Reading a nanobody interface on the toxin ParE

The surface this nanobody covers is a mostly hydrophobic patch, edged with charges, formed by the target's first strand and two helices. The target is the plasmid stabilization system protein ParE from Hyphomicrobiales, possibly just one domain of it. Every structure and binding outcome here is computed, with nothing tested at the bench.

Target sequence: MRVVFTAAALDDLDRILDHIAENFPTVAEPFRTRLTAVLARIGEWPQSAQHVADDPGVRLAPLIRYPYNVFYRVTADAVEILHIHHVARE

Starting nanobody: QVQLQESGGGLVQAGGSLRLSCAASGRTSSIITMGWFRQAPGKEREFVATIDLLSGSTYYTDSVKGRFTISRDNAKNTVYLQMNSLKPDDTAVYYCAASPDFNQRSLRPSYVDYWGQGTQVTVSS

Predicted starting complex, target first:
């Protein structure tokens, strides 16, 4: 299934990648590789992640090994990435 | 807003090589996928190759596998298409493409958000 970023999710990603590049530069490539794997899994298995409790239709996929969650919804033809947030910012 | 600029096209004999470049500028942190398409006269624009800018994974149309290589510059938002063993059938205008969408497979033209102006590649017999 097609994986589409919203403008908000692109802003989140830009901030996260800038933060990592500035503070943890050796993590930048492994982080991008892990994020790519999670996005590929979401596109392949869009219905496999748990729902967010108070927002039906929104699903949460954790980045194992990194403290971030990918929030997405499934539409007729695409998975829409809504946000990428640090687990402690909820 | 992203701007794409291709270079490196030209005339080459069959069996020869060319390297195309595409430089992206503007809000380039929002680009997730870049790639190349081509369009021969009287034909629809067809997919050639993509590269995933998060991990560097690549994907090619069957007719160019083993002859073409897409790559990226780690320090710049530039992608390259190395075209070896060129054939007259490779003659086309080559377009750089970019999308904020994640894709590790072929990219449909309707899903491309940003196009370059194109660069002509002509392969003579």
């Amino acid at each position: 299934m097609r994986v589409v970023f919203t403008a908000a999710a692109l802003d989140d990603l830009d901030r996260i990648l800038d933060h990592i590049a500035e503070n943890f530069p050796t993590v930048a490539e492994p982080f991008r590789t892990r994020l790519t794997a999670v996005l590929a899994r979401i596109g392949e298995w869009p219905q496999s992640a748990q729902h967010v409790a108070d927002d039906p239709g929104v699903r949460l996929a954790p980045l194992i090994r990194y403290p971030y969650n990918v929030f997405y919804r499934v539409t007729a033809d695409a998975v829409e990435i809504l946000h990428i947030h640090h687990v402690a910012r909820e | 807003q992203v701007q794409l600029q291709e270079s490196g096209g030209g005339l080459v004999q069959a069996g020869g090589s060319l390297r195309l470049s595409c430089a992206a500028s503007g809000r380039t942190s929002s680009i997730i996928t870049m790639g190349w398409f081509r369009q021969a006269p009287g034909k629809e624009r067809e997919f050639v190759a993509t590269i995933d800018l998060l991990s560097g994974s690549t994907y090619y149309t069957d007719s160019v596998k083993g002859r073409f290589t897409i790559s990226r510059d780690n320090a710049k938002n530039t992608v390259y298409l190395q075209m070896n063993s060129l054939k007259p059938d490779d003659t086309a205008v080559y377009y750089c493409a970019a999308s904020p969408d994640f894709n590790q497979r072929s990219l449909r033209p309707s899903y491309v958000d940003y196009w370059g102006q194109g660069t002509q590649v002509t392969v003579s017999s």

Numbering runs sequentially along each chain and follows no antibody scheme. Mutations are always in the binder, and the target's residues are marked as such. Each round is compared with the template, the best design so far.

Does S29→N/L54→Y hurt binding? S29 in CDR1 rests against target D14, and L54 in CDR2 against target L35. Yes, predicted binding suffers, and the variant cannot be placed reliably. Both side chains grow and may crowd the helices, but either could be responsible.

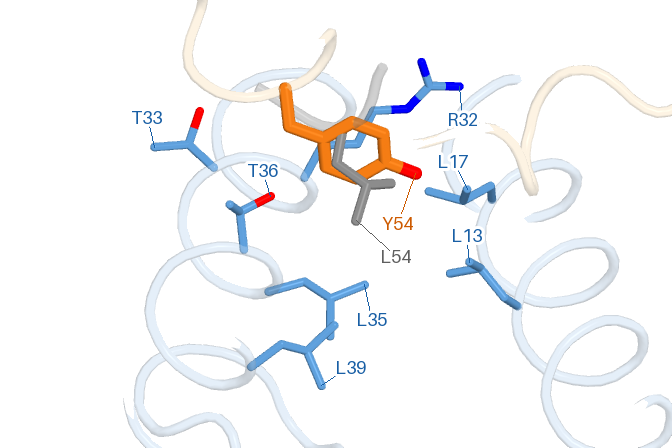
L54→Y near target L13, R32, L35 and T36, with the old side chain gray, the new one orange and target residues blue. In every panel, a dashed line is a polar contact in that particular model; the text follows the consensus of the predictions, so the two can differ.

Is F102→M worth pursuing? F102 in CDR3 forms a backbone-to-backbone hydrogen bond with target V3 and lies against target V3, T36, L39 and A40. Not on this template, where it is predicted to bind worse and has no dependable pose. A flexible methionine may anchor the loop less well than a ring in this setting.

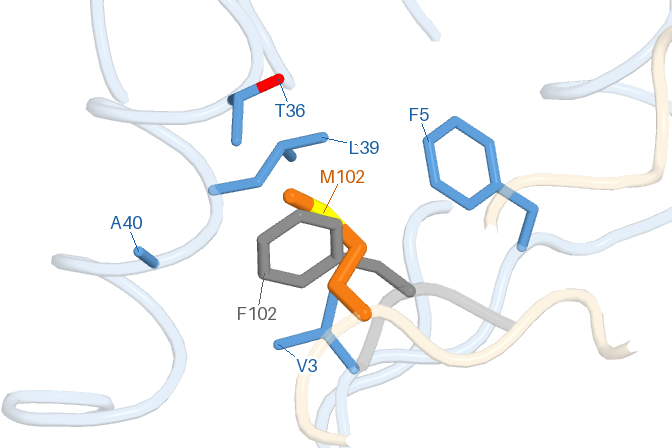
F102→M among target V3, F5, T36, L39 and A40.

Does P100→L improve recognition of the target? P100 in CDR3 only grazes target F5 and L10. No, modelled recognition worsens, and the binder's position becomes uncertain. Losing proline's rigidity may cost more than leucine's hydrophobic surface repays.

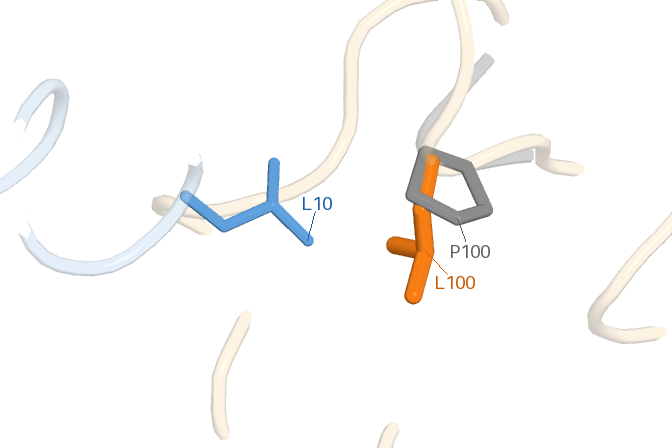
P100→L beside target L10, laid onto the template's pose.

Does S55→Q/F102→L weaken binding? S55 in CDR2 touches target T36, which also borders the pocket holding F102. Yes, binding is predicted to weaken, with no convincing complex. Glutamine may be too long, or leucine may fit the pocket poorly.

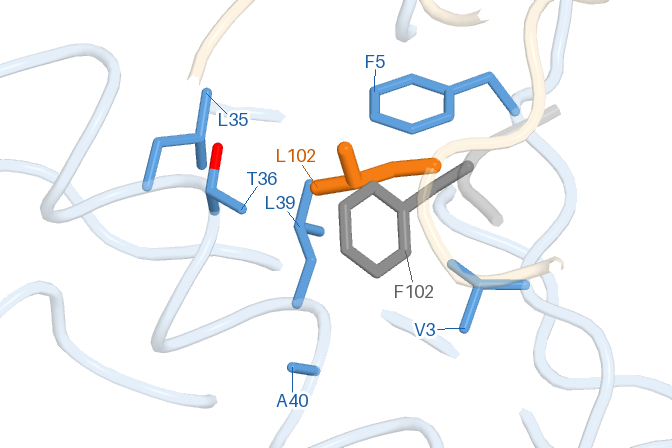
F102→L near target V3, T36 and L39, laid onto the template's pose.

Is I31→S a variant to keep? I31 in CDR1 has no steady contact with the target. Yes, it is predicted to bind better and becomes the template. S31 merely brushes target L10, but elsewhere binder L53 gains a backbone hydrogen bond to target R32, while P100 now packs against target V4 and pairs its backbone with target F5. A small polar residue here probably lets the loops settle more closely.

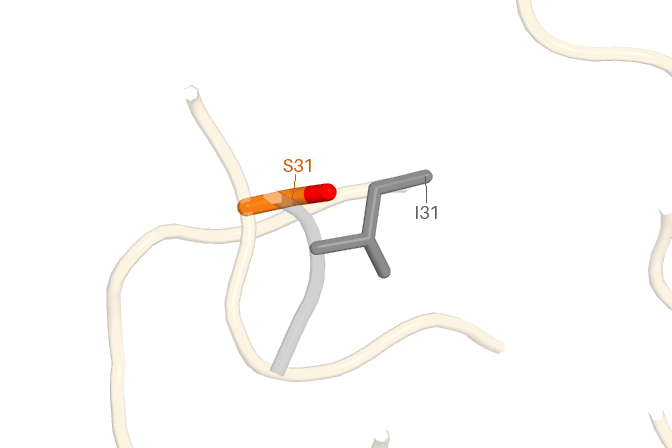
I31→S, with no target residue close enough to draw.

Does S31→I/S110→E sharpen recognition? S31 lightly touches target L10, and S110 in CDR3 has no lasting contact. No, predicted recognition declines, and no clear pose emerges. Undoing the serine gain could explain this, so the effect of the glutamate is unknown.

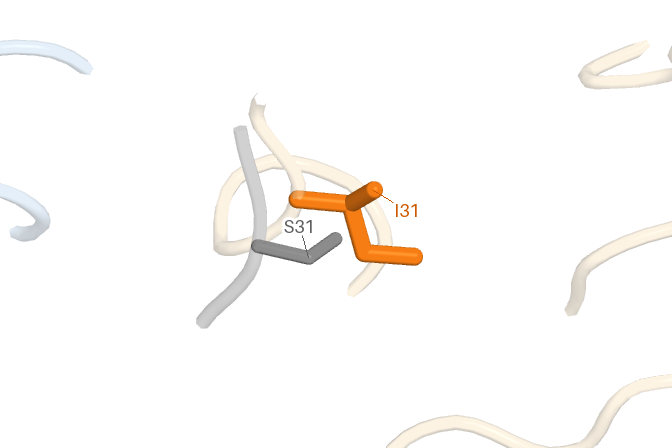
S31→I, with no target residue near enough to show.

Does S30→F/F102→L harm binding? S30 in CDR1 skims target L10, while F102 sits against target V3, T36, L39 and A40. Yes, predicted binding falls sharply, and the pose is unreliable. A ring may overcrowd CDR1, though the leucine could equally be at fault.

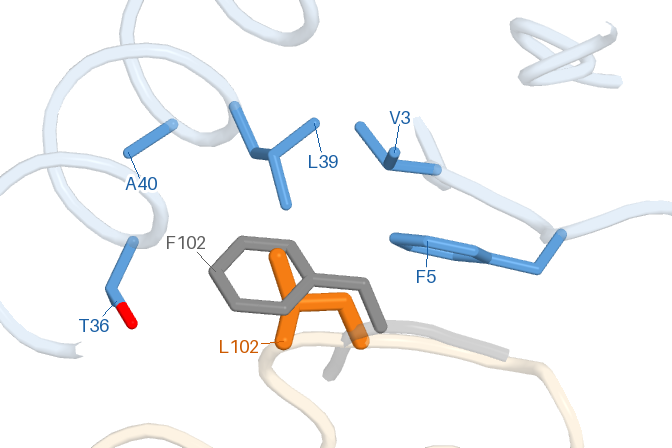
F102→L among target V3, F5, T36, L39 and A40.

Is I32→L/F102→Y worth taking further? Binder I32 in CDR1 lies on target F5 and L10, and F102 occupies its pocket by target V3 and L39. No, it is expected to bind worse, and its placement is doubtful. Leucine branches differently and tyrosine brings a hydroxyl to a largely nonpolar site, so either could spoil the fit.

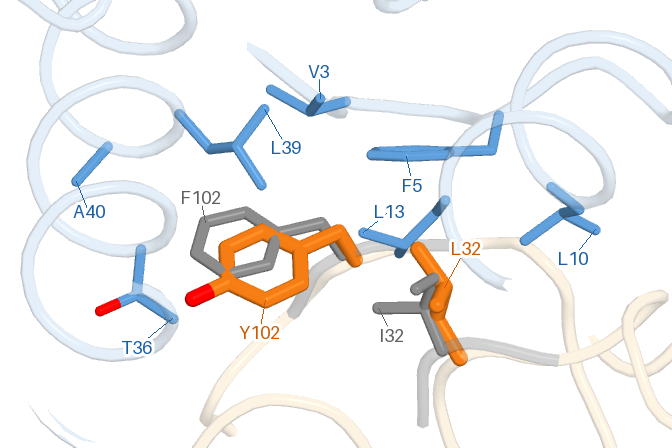
I32→L and F102→Y near target V3, F5, L10, T36 and L39.

Does F102→L/Y111→F confer better recognition? F102 contacts the target's strand and the helix bearing L39, and Y111 in CDR3 leans on target R2. No, computed recognition is far worse, without a trustworthy pose. Position 111 loses only a hydroxyl, and the recurring leucine is a suspect, although it is never tested alone.

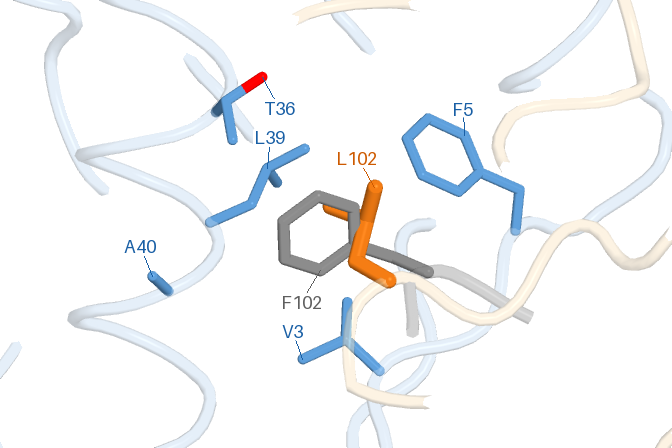
F102→L beside target V3, F5, T36, L39 and A40.

Does S29→N/F102→L hurt binding? In this template S29 both touches and hydrogen-bonds to target D14, and F102 keeps its usual pocket. Yes, the predicted loss is large, and the binder finds no settled position. Asparagine may not reproduce serine's short hydrogen bond, but its effect cannot be separated from the leucine's.

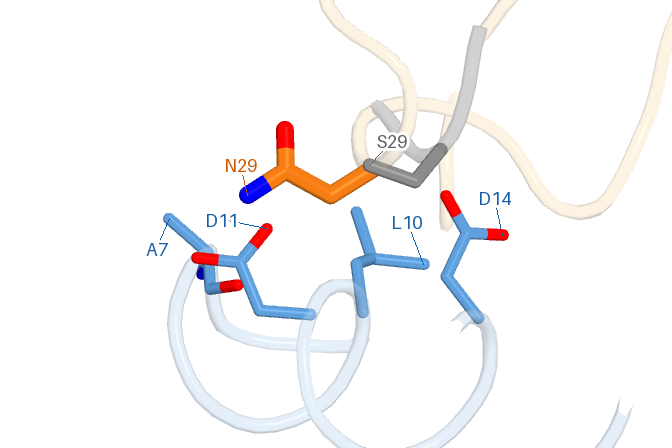
S29→N near target A7, L10, D11 and D14, laid onto the template's pose.

Is P100→R/F102→M worth pursuing? P100 packs against target V4 and F5, and both it and F102 make backbone hydrogen bonds to that strand. Yes, it is predicted to bind far better and becomes the template. Both backbone bonds survive. R100 now lies against target L10, M102 gives up target A40 but reaches target F5, and binder L54 gains contact with target R32 and T36. The long, flexible side chains may mould to the patch together. Methionine alone lost on an earlier template, so its value seems to depend on context, and arginine is never tested separately.

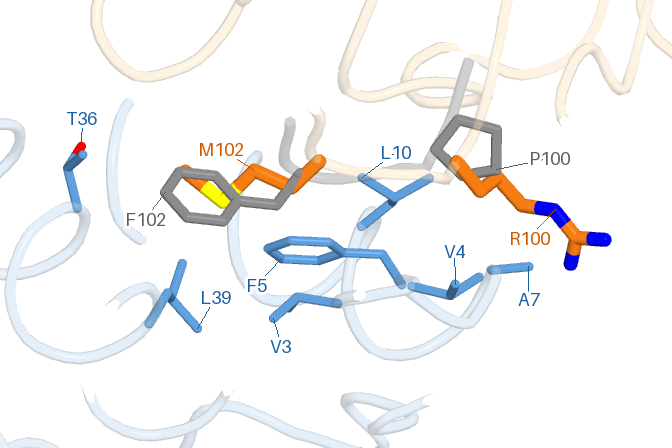
P100→R and F102→M near target V3, V4, F5, L10, T36 and L39.

Does I32→S/L54→F improve recognition? Binder I32 covers target F5 and L10, while L54 nestles among target L13, R32, L35 and T36 and makes a backbone hydrogen bond to that arginine. No, predicted recognition is much poorer, with no credible pose. Serine removes hydrophobic surface, and a ring may overfill the leucine's site.

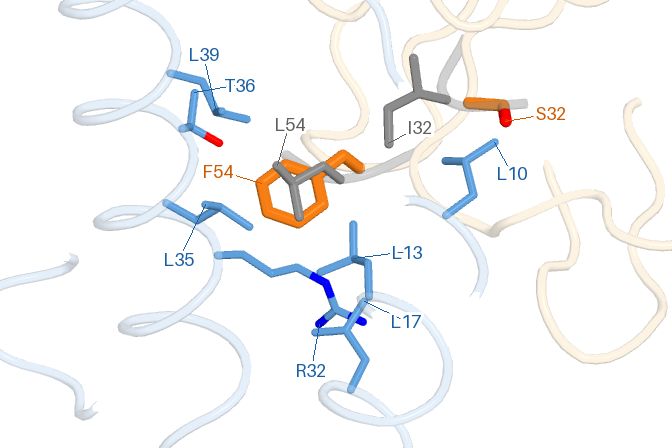
I32→S and L54→F near target L10, L13, R32, L35 and T36.

Does S29→R/S31→D set binding back? S29 touches target L10 and D14 and hydrogen-bonds to the aspartate, while S31 grazes that leucine. Yes, modelled binding is far worse. R29 forms salt bridges with target D14 and D18 and touches target L17, but it leaves target L10 and approaches the like-charged target R32. D31 still barely reaches the target, and M102 loses target F5 and T36. The salt bridges apparently do not repay the repulsion and lost packing, though either mutation could cause the shift.

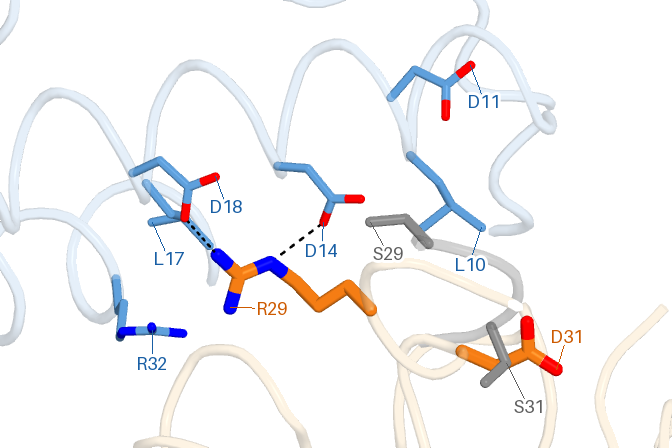
S29→R and S31→D near target L10, D14, L17, D18 and R32.

Is S29→Q/I32→K a promising variant? S29 hydrogen-bonds to target D14, and binder I32 rests on target F5 and L10. No, it is predicted to bind far worse and cannot be positioned with confidence. A charge on that hydrophobic spot is probably costly, and glutamine may be too long for the serine's place.

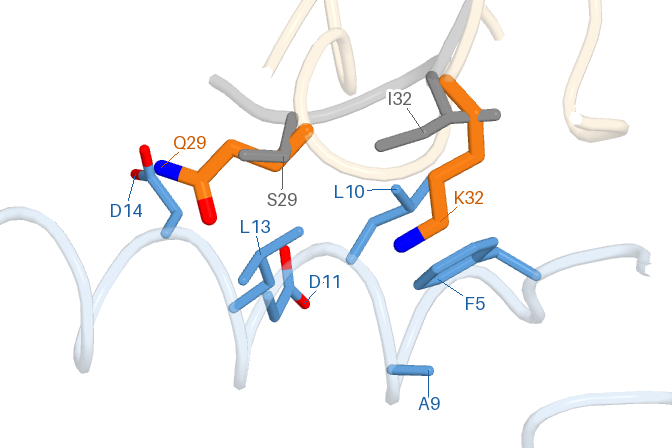
S29→Q and I32→K near target F5, L10 and D14, laid onto the template's pose.

Does S55→T aid recognition? S55 sits against target T36. No, recognition is predicted to worsen. Threonine keeps that contact, but binder I32 loses target L10 and binder L53 loses its hydrogen bond to target R32. Framework R72 also moves away from that like-charged arginine, evidently without enough benefit. One extra methyl group may nudge the binder out of place.

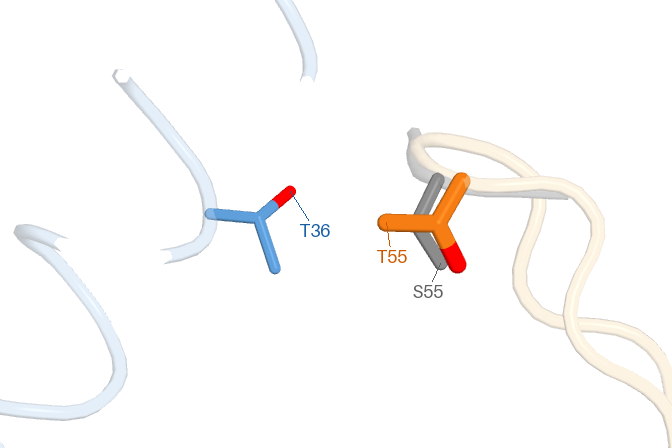
S55→T beside target T36.

Does D52→N/R105→G hurt binding? Neither D52 in CDR2 nor R105 in CDR3 touches the target steadily. No, it is predicted to help, and the variant becomes the template. The new residues make no steady contact either, so the contacts do not explain the gain, and neither mutation can claim it alone.

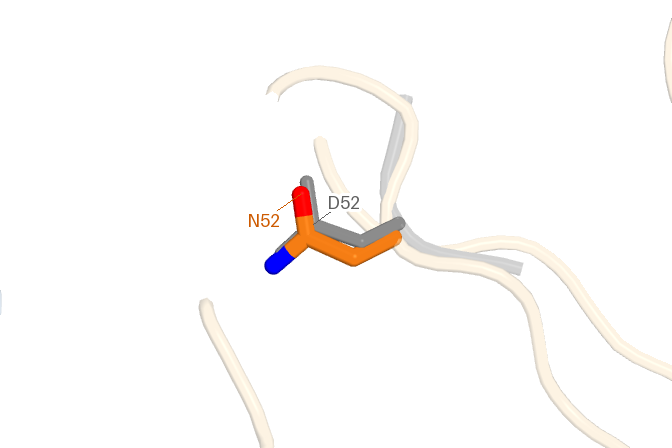
D52→N, with no target residue close enough to draw.

Is Y111→E worth keeping? Y111 lies against target R2. No, it is expected to bind worse. Glutamate forms a salt bridge with that arginine, but the ring's packing is gone and binder S29 loses target L10. Binder D101 already pairs with target R2, so a second acid may add little.

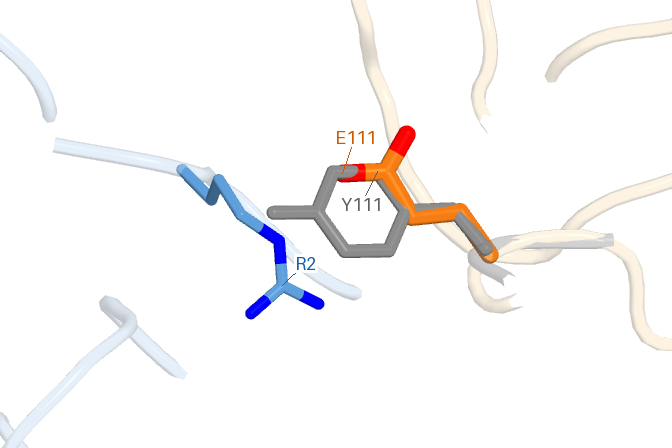
Y111→E beside target R2.

Does M102→I confer improved recognition? M102 bonds to the backbone of target V3 and packs against target V3, F5, T36 and L39. No, computed recognition worsens. Isoleucine keeps the strand contacts, and binder R100 gains target V4, but position 102 no longer reaches target T36 or L39. The shorter, branched side chain seems unable to span from strand to helix.

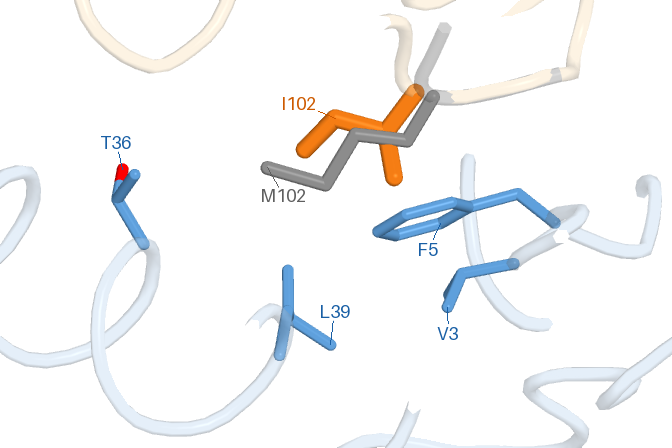
M102→I among target V3, F5, T36 and L39.

Does S31→P/L54→Y damage binding? S31 just brushes target L10, and L54 sits among target L13, R32, L35 and T36. Yes, predicted binding drops steeply, leaving no reliable pose. Proline may distort CDR1, and tyrosine may be too bulky, as suspected for the other aromatic variants at 54, each of which also carries a second mutation.

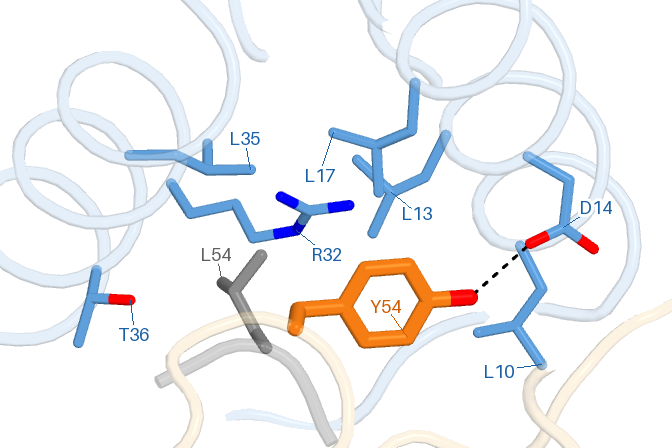
L54→Y near target L13, R32, L35 and T36.

The best design carries I31→S/D52→N/P100→R/F102→M/R105→G. It is predicted to bind far better than the starting nanobody, and its interface is modelled with confidence.

Final nanobody: QVQLQESGGGLVQAGGSLRLSCAASGRTSSSITMGWFRQAPGKEREFVATINLLSGSTYYTDSVKGRFTISRDNAKNTVYLQMNSLKPDDTAVYYCAASRDMNQGSLRPSYVDYWGQGTQVTVSS

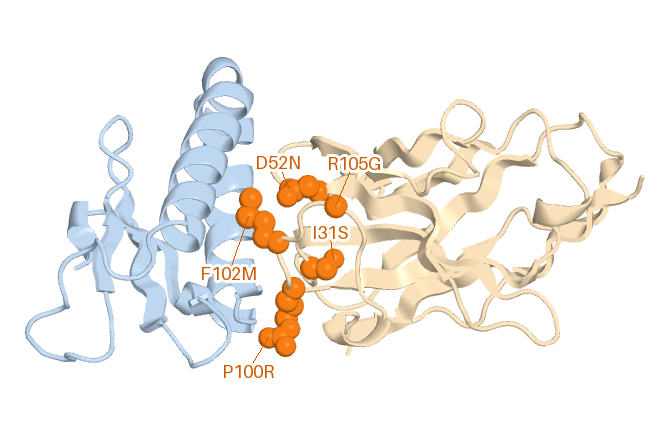
The whole final complex, with the target pale blue, the binder pale orange and side chains that differ from the start as orange spheres.

The predictions favor a binder whose CDR3 pairs with the target's first strand, through backbone hydrogen bonds from position 100 to target F5 and from 102 to target V3. Position 102 needs a hydrophobic side chain that also reaches target T36 and L39. Methionine serves best when accompanied by R100, which lies along target L10. At target R2, the favored arrangement is a salt bridge from D101 with the Y111 ring alongside.

On the helices, the predictions favor aliphatic side chains of moderate size, with binder I32 on target F5 and L10 and binder L54 among target L13, R32, L35 and T36. They favor small serines at binder 29, 31 and 55, while binder R27 keeps its salt bridge to target D11. Away from the contacts, N52 and G105 are favored as a pair.

They argue against branched side chains at 102 and extra bulk at 55 and, less firmly because those mutations come in pairs, against rings at 54, polar residues at binder 32 and longer side chains at 29. Above all, they discourage buying a new salt bridge at the cost of close hydrophobic packing.